The target is a haloacid dehalogenase from Tsukamurella: MAQVASEGVFTIGFDLDLTLIDSRQRILTAAQRAFTDLGHTVDDAALLPHMGVPIDDVAREVVPGVDAELFLRRYRHHYDTDATTPVPVLSGARELLAAIRAADGRSIVVSAKQHAAAERAVADSGLEVDEVVGGHFGAAKGDALRRYPNVRGYLGDHVEDAAAARGAGCVFIGVTTGEFDGAALTQAGAWRTVEHLGEVIALLPELRGAS

The starting design is a 67-residue minibinder: MRPFWKEYIKLLKEKREALEKARKESPDPEEYAKEKKRIKSEYSKKFFELYLQMFKENRDGGNEDYF

Structure prediction before any mutation:
Amino acid sequence: MAQVASEGVFTIGFDLDLTLIDSRQRILTAAQRAFTDLGHTVDDAALLPHMGVPIDDVAREVVPGVDAELFLRRYRHHYDTDATTPVPVLSGARELLAAIRAADGRSIVVSAKQHAAAERAVADSGLEVDEVVGGHFGAAKGDALRRYPNVRGYLGDHVEDAAAARGAGCVFIGVTTGEFDGAALTQAGAWRTVEHLGEVIALLPELRGAS
Amino acid sequence: MRPFWKEYIKLLKEKREALEKARKESPDPEEYAKEKKRIKSEYSKKFFELYLQMFKENRDGGNEDYF
Repeated sequence: MAQVASEGVFTIGFDLDLTLIDSRQRILTAAQRAFTDLGHTVDDAALLPHMGVPIDDVAREVVPGVDAELFLRRYRHHYDTDATTPVPVLSGARELLAAIRAADGRSIVVSAKQHAAAERAVADSGLEVDEVVGGHFGAAKGDALRRYPNVRGYLGDHVEDAAAARGAGCVFIGVTTGEFDGAALTQAGAWRTVEHLGEVIALLPELRGAS
Repeated sequence: MRPFWKEYIKLLKEKREALEKARKESPDPEEYAKEKKRIKSEYSKKFFELYLQMFKENRDGGNEDYF
């Protein structure tokens, strides 16, 4: 019974930010509102160069001496209550998720993003995934992935996602949407690199283990 | 600020300055595109080396609000 049920079902894991969605505009909006609450005016031009850095460390850099703990509380409040700033879905994300489902696969998000924020971002994006798990980085993402049956691949834009895939015992597919180029992602251990998520659809037979 | 993120921000600033210099000094869009690609590749390697140290130290990067 359990053995038969698991043989036809495979799991693909996904990082969230810069893999399935682009949260950058919502992050900027929340950061600007938090700075305003603290009495600071900060241009997008001062913030944008710090992509990839925790937002409280960005605040410390841009406004030396800022109360970073208060900033982060205000930031999270504004991020969590923002109903209007869009969170675009990356090109090919919907198509790939649909193709996985059509192939009787399961899609899960495993993200370093705070868990509640990851759940809200997925819900706001309208993406249909089977599970969302936040709060894990690198090897800890691998531990989270191993809780699911038959994990065949993990997609991410960051070299830490290679550690996640290694820990899960699955292939890493690198997406070149972030700071790391295809050469760096390959050096980190990517089995394949893609510029667009739609490119992964053709890889599904291999990921399923059709051979 | 944590030392890892201080160094990460330093690399981001260096990359931005290199890209700005390339944009100002390139004679045409094709030469700028070539130099931009070279700079992005150079810094991609530097960021990867920085993260190799983080992985060796087994630092927890979870539950952060990444930009």

The site has two neighboring faces. The binder's first helix lies along the target's P49–P54 loop and the helix carrying D57 and E61, while its second helix covers target F137, H158–E160 and E179–A188. The binder's tail, ending in D65, Y66 and F67, reaches target R76, A112 and a hydrophobic pocket around I27, M51 and I55. All structures here are computed, and every statement about binding is a prediction from a modeled interface, not a measurement.

Candidate 1 combines W5F and I9M, and predicted affinity is far lower than for the starting design. The binder's W5 originally rests against target V53, P54 and D57, with I9 beside it on H50, V53 and E61. The model cannot place the variant reliably, so its contacts are unknown. A smaller ring next to a more flexible chain may fit this patch less well, but the two effects cannot be separated.

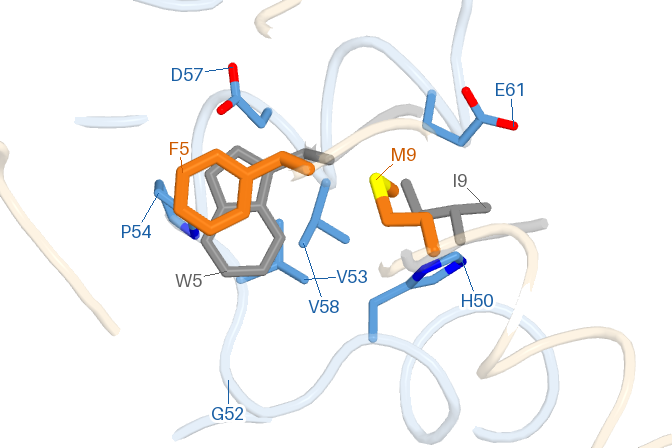
W5F and I9M near target H50, V53, P54 and E61, with old side chains in gray, new ones in orange and target residues in blue. Dashes in these pictures mark polar contacts in a single prediction; the text counts only contacts that most of the models share.

Candidate 2 carries R2Q and L12Y, giving a predicted loss. Glutamine gives up the salt bridge from binder R2 to target D57. The tyrosine touches target L48, P49 and E179 instead of leucine's partner, H50, and binder K13 loses its salt bridge to E61. The lost charge pairs may outweigh what the larger ring adds.

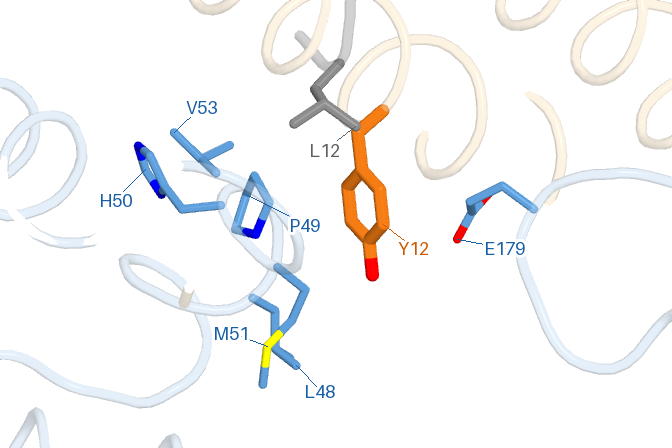
L12Y beside target L48, P49, H50 and E179.

With K15E and Y51L, candidate 3 is much less likely to bind, by the model. In the current lead, K15 pairs with target E179, while Y51 hydrogen-bonds to H158 and lies among F137, V159 and F180. No trustworthy pose emerges for the variant. Either putting an acid opposite E179 or removing the aromatic ring and its hydroxyl could be responsible.

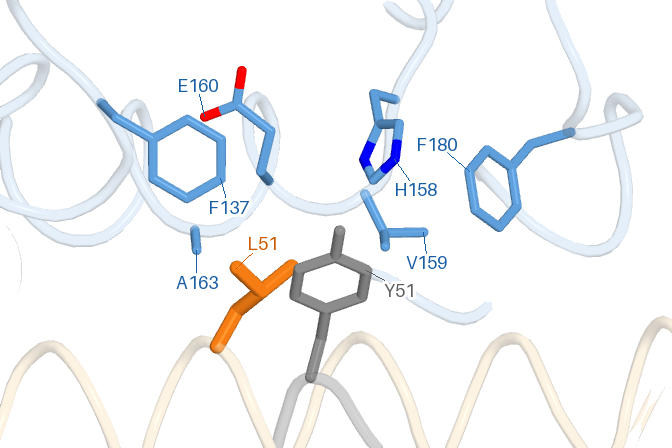
Y51L among target F137, H158, V159 and F180.

Candidate 4 pairs M1Q with I9V, and predicted binding is far weaker. The binder's M1 lies across target D57, R60 and E61, close to where I9 meets H50 and V53. Both substitutions reduce nonpolar surface at this end of the interface, a plausible cost, though the variant's placement is too uncertain to confirm it.

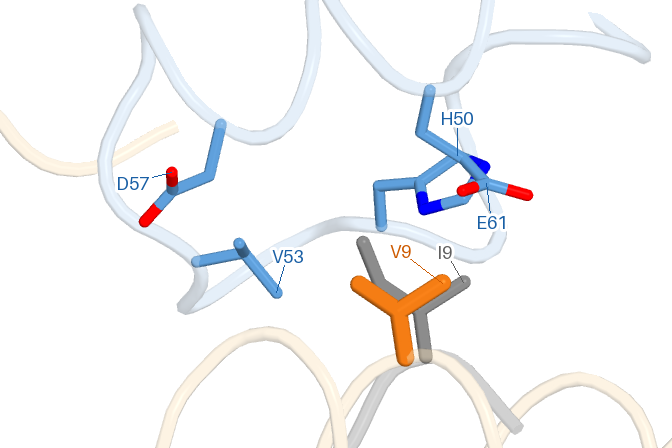
I9V near target H50, V53 and E61.

Candidate 5 makes the single substitution E64H, and predicted affinity is lower. Histidine keeps the glutamate's contact with target P54 and removes a like-charge approach to D56, while binder N63 slips away from G135. Relieving repulsion would ordinarily help, so the contacts do not readily explain this result.

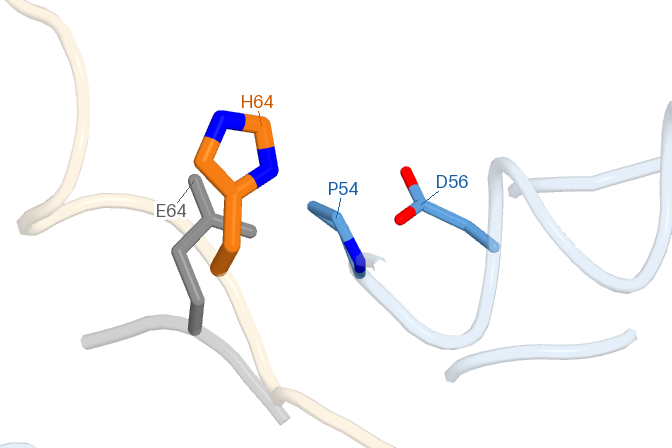
E64H next to target P54 and D56.

For candidate 6, S44A brings a predicted loss. The serine hydrogen-bonds to both the backbone and side chain of target D181, whereas alanine only touches A184. Binder Y51 also loses its hydrogen bond to H158. New bonds from binder Y8 to H158 and S41 to Q187 apparently do not compensate, suggesting that the serine hydroxyl helps seat the second helix.

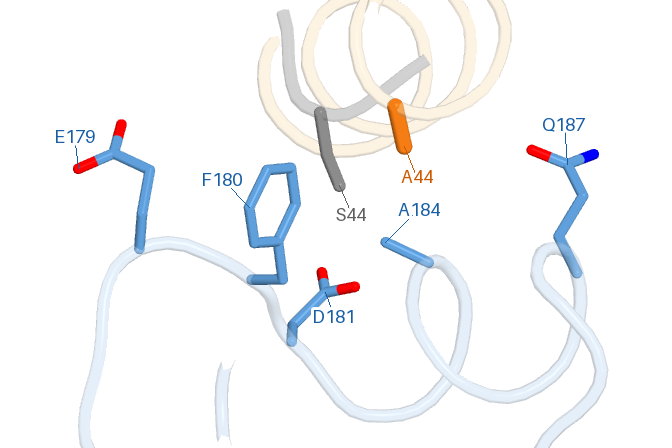
S44A near target D181 and A184.

Candidate 7 introduces Y66G, and the predicted loss is large. The tyrosine spans target P54, A112 and F137, and without it the model finds no dependable binding arrangement. Glycine probably both empties that space and loosens the tail next to F67.

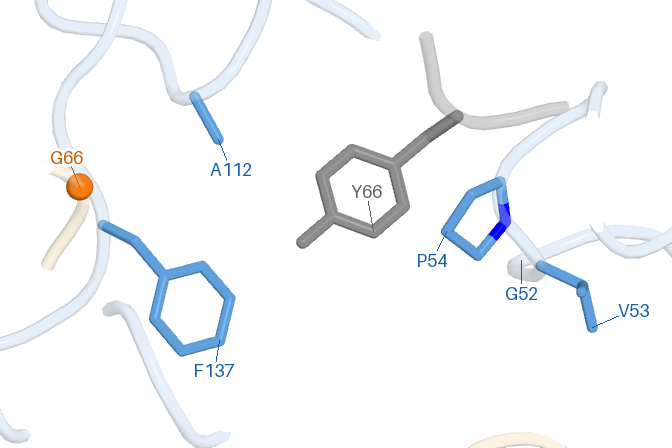
Y66G, overlaid on the earlier design's pose, with target P54, A112 and F137.

Candidate 8 carries R16Y, and predicted affinity is higher. Both side chains contact target P49, but aromatic rings stack well against proline, which may make tyrosine a better partner than flexible, charged arginine. Elsewhere, binder Y51 picks up target E160 and F55 leaves V159. This candidate becomes the current lead, and R16Y is carried forward.

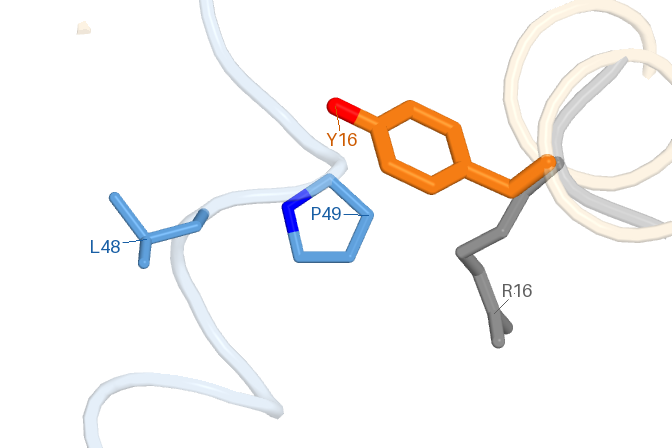
R16Y beside target L48 and P49.

In candidate 9, F67K makes predicted binding far weaker. The binder's terminal phenylalanine sits among target I27, L28, L47, H50, M51, I55 and V58, with its backbone hydrogen-bonded to G52 and V53. The lysine variant cannot be positioned with confidence. Burying a charge in place of a ring is likely to be costly in such a nonpolar pocket.

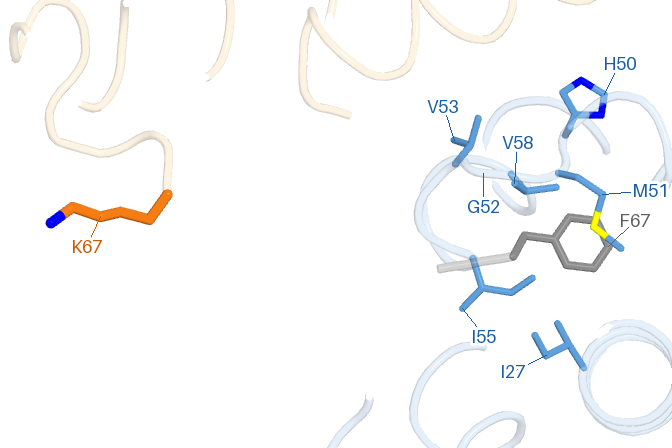
F67K, overlaid on the earlier design's pose, with target I27, M51, I55 and V58.

Candidate 10 combines W5F with E17D and is much less likely to bind, by the model. In the current lead, W5 covers target V53 and P54, while E17 has no consistent partner on the target. The variant's pose is unresolved. The smaller ring is one suspect, but aspartate is a poorer helix former than glutamate and could also unsettle the first helix.

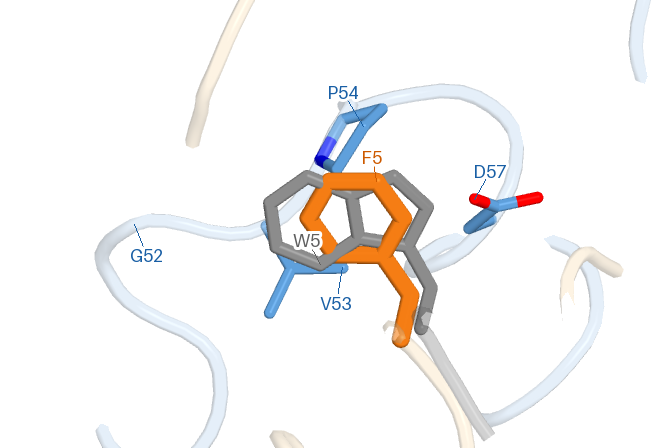
W5F near target V53, P54 and D57.

With Y8D, candidate 11 has far lower predicted affinity. The binder's Y8 leans against target V53, and the aspartate variant yields no reliable complex. A short acid offers little to a valine and brings negative charge near target E179, either of which could explain the drop.

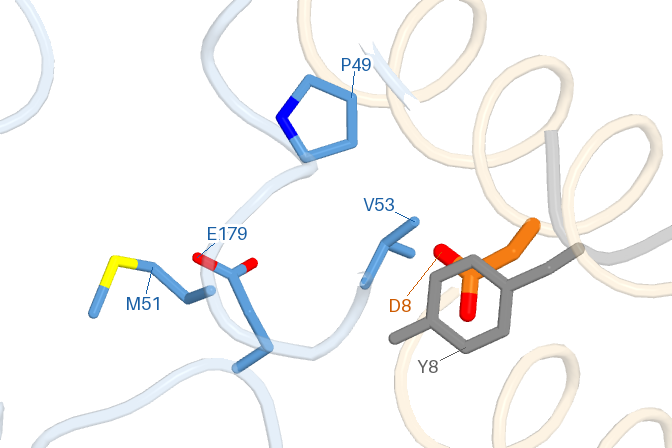
Y8D near target M51, V53 and E179.

Candidate 12 tests N63D, and the result is a predicted loss. The backbone hydrogen bond between binder N63 and target A112 gives way to one between the D63 backbone and target R76. The added charge may draw the tail into a less favorable position, even though binder E64 no longer sits close to target D56.

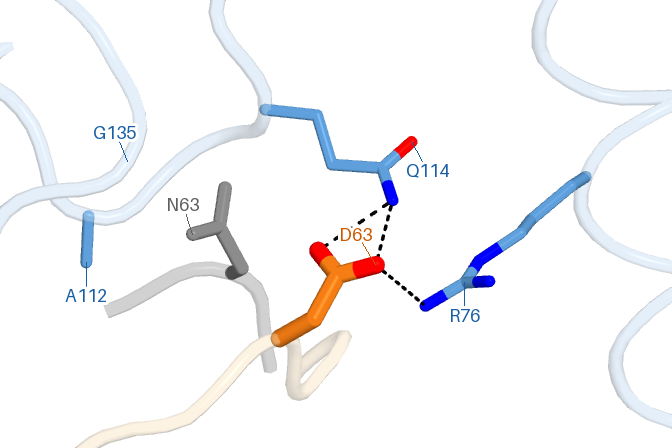
N63D near target R76, A112 and G135.

Candidate 13 combines F47G and F48L, and predicted binding is stronger. F47 lay against target E179 and F180, whereas glycine only grazes F180. Leucine keeps F48's contacts with V159, Q187 and A188 and trades F180 for A184. Binder S44 exchanges its bond to the D181 side chain for one to the E179 backbone, and binder E57 reaches target G138 and A139. Less bulk may let the second helix settle more comfortably, though neither substitution can be credited alone. Both join R16Y in the current lead.

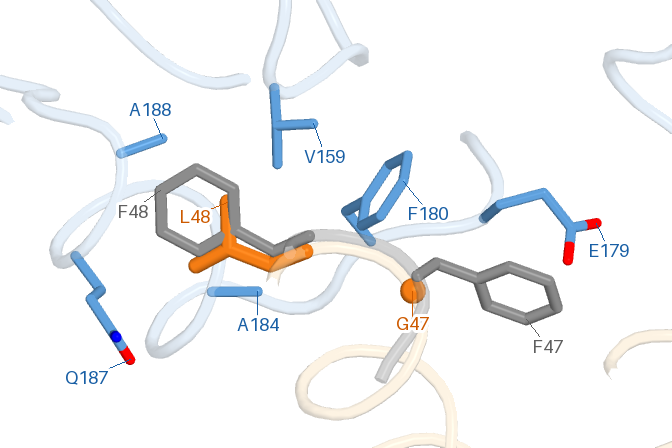
F47G and F48L facing target V159, E179, F180, A184 and A188.

Y51F, in candidate 14, lowers predicted affinity. Phenylalanine still touches target H158, V159 and F180, but loses tyrosine's hydrogen bond to H158 and its contact with E160. Binder L48 and E57 also lose touch with A184 and G138, respectively. Since only the hydroxyl is removed, that group appears to be useful here.

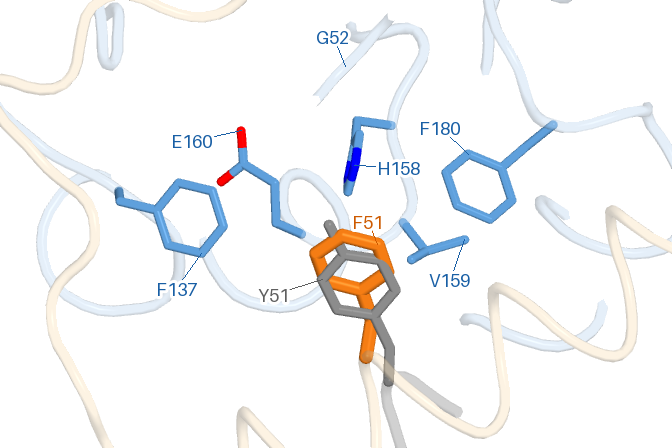
Y51F among target H158, V159, E160 and F180.

Candidate 15 carries D65E and is less likely to bind, by the model. Glutamate preserves the backbone hydrogen bond to target I55 and the salt bridge to R76, but no longer nestles against L72 and Y75. Binder E57 leaves target G138 and A139, while binder K40 gains contacts with T176, F180 and D181. The charge is unchanged, so the shorter aspartate probably fits better.

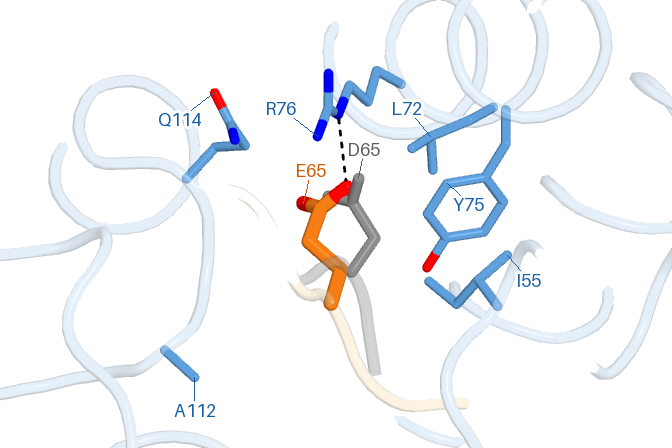
D65E near target I55, L72, Y75 and R76.

Candidate 16 applies W5F and I9M to the current lead, and predicted binding is weaker. This time the model does place the binder: F5 retains target V53 and P54, and M9 keeps H50, V53 and E61 while adding D57. The contacts alone do not explain the loss. The pair is unfavorable in both backgrounds, though less severely in this one.

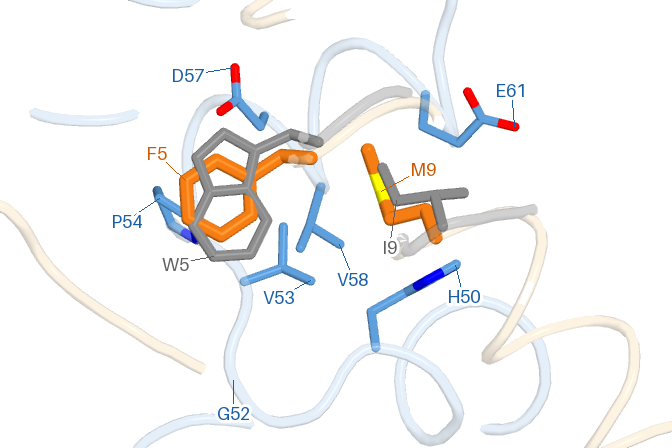
W5F and I9M near target H50, V53, P54, D57 and E61.

Candidate 17 joins W5F with Y51F, for a predicted loss. F5 still covers target V53 and P54, while F51 again lacks the hydrogen bond to H158 and the contact with E160. Binder R2 gains a salt bridge to target D56, but binder F55 leaves F137 and E57 loses its bond to the A139 backbone. Y51F is unfavorable by itself, so this result says little about W5F.

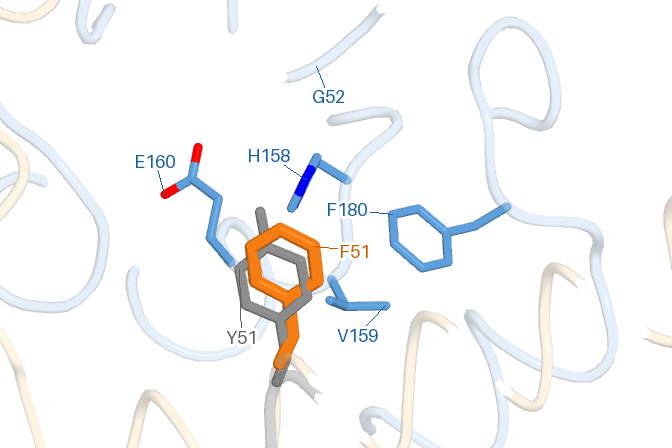
Y51F beside target H158, V159, E160 and F180.

The best design overall is candidate 13, which carries R16Y, F47G and F48L. Its modeled interface is confident, and its predicted affinity is far higher than that of the starting design.

Final sequence: MRPFWKEYIKLLKEKYEALEKARKESPDPEEYAKEKKRIKSEYSKKGLELYLQMFKENRDGGNEDYF

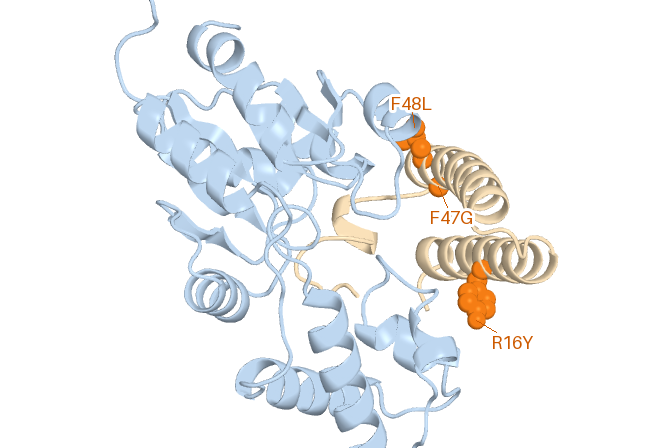
The final complex, with the target in pale blue, the binder in pale orange and side chains that differ from the start as orange spheres.

For this target, the predictions favor a binder with well-placed aromatic anchors: F67 in the hydrophobic pocket, Y66 between target P54 and F137, and Y8 against V53. The tested replacements, a charge at 8 or 67 and glycine at 66, bring large predicted losses. The tail also does better with a short acid at 65 facing target R76, asparagine rather than aspartate at 63, and glutamate rather than histidine at 64.

On the first helix, the predictions favor tyrosine over arginine at 16, against target P49. They also support keeping W5, I9, L12 and the salt bridges from R2 and K15, although these are only ever changed in pairs. On the second helix, they favor hydroxyls at S44 and Y51, facing the target's E179–D181 loop and H158, together with the smaller G47 and L48 combination. Extra bulk is not needed everywhere, and even conservative swaps are best avoided where they remove a hydrogen bond or lengthen a side chain that already fits.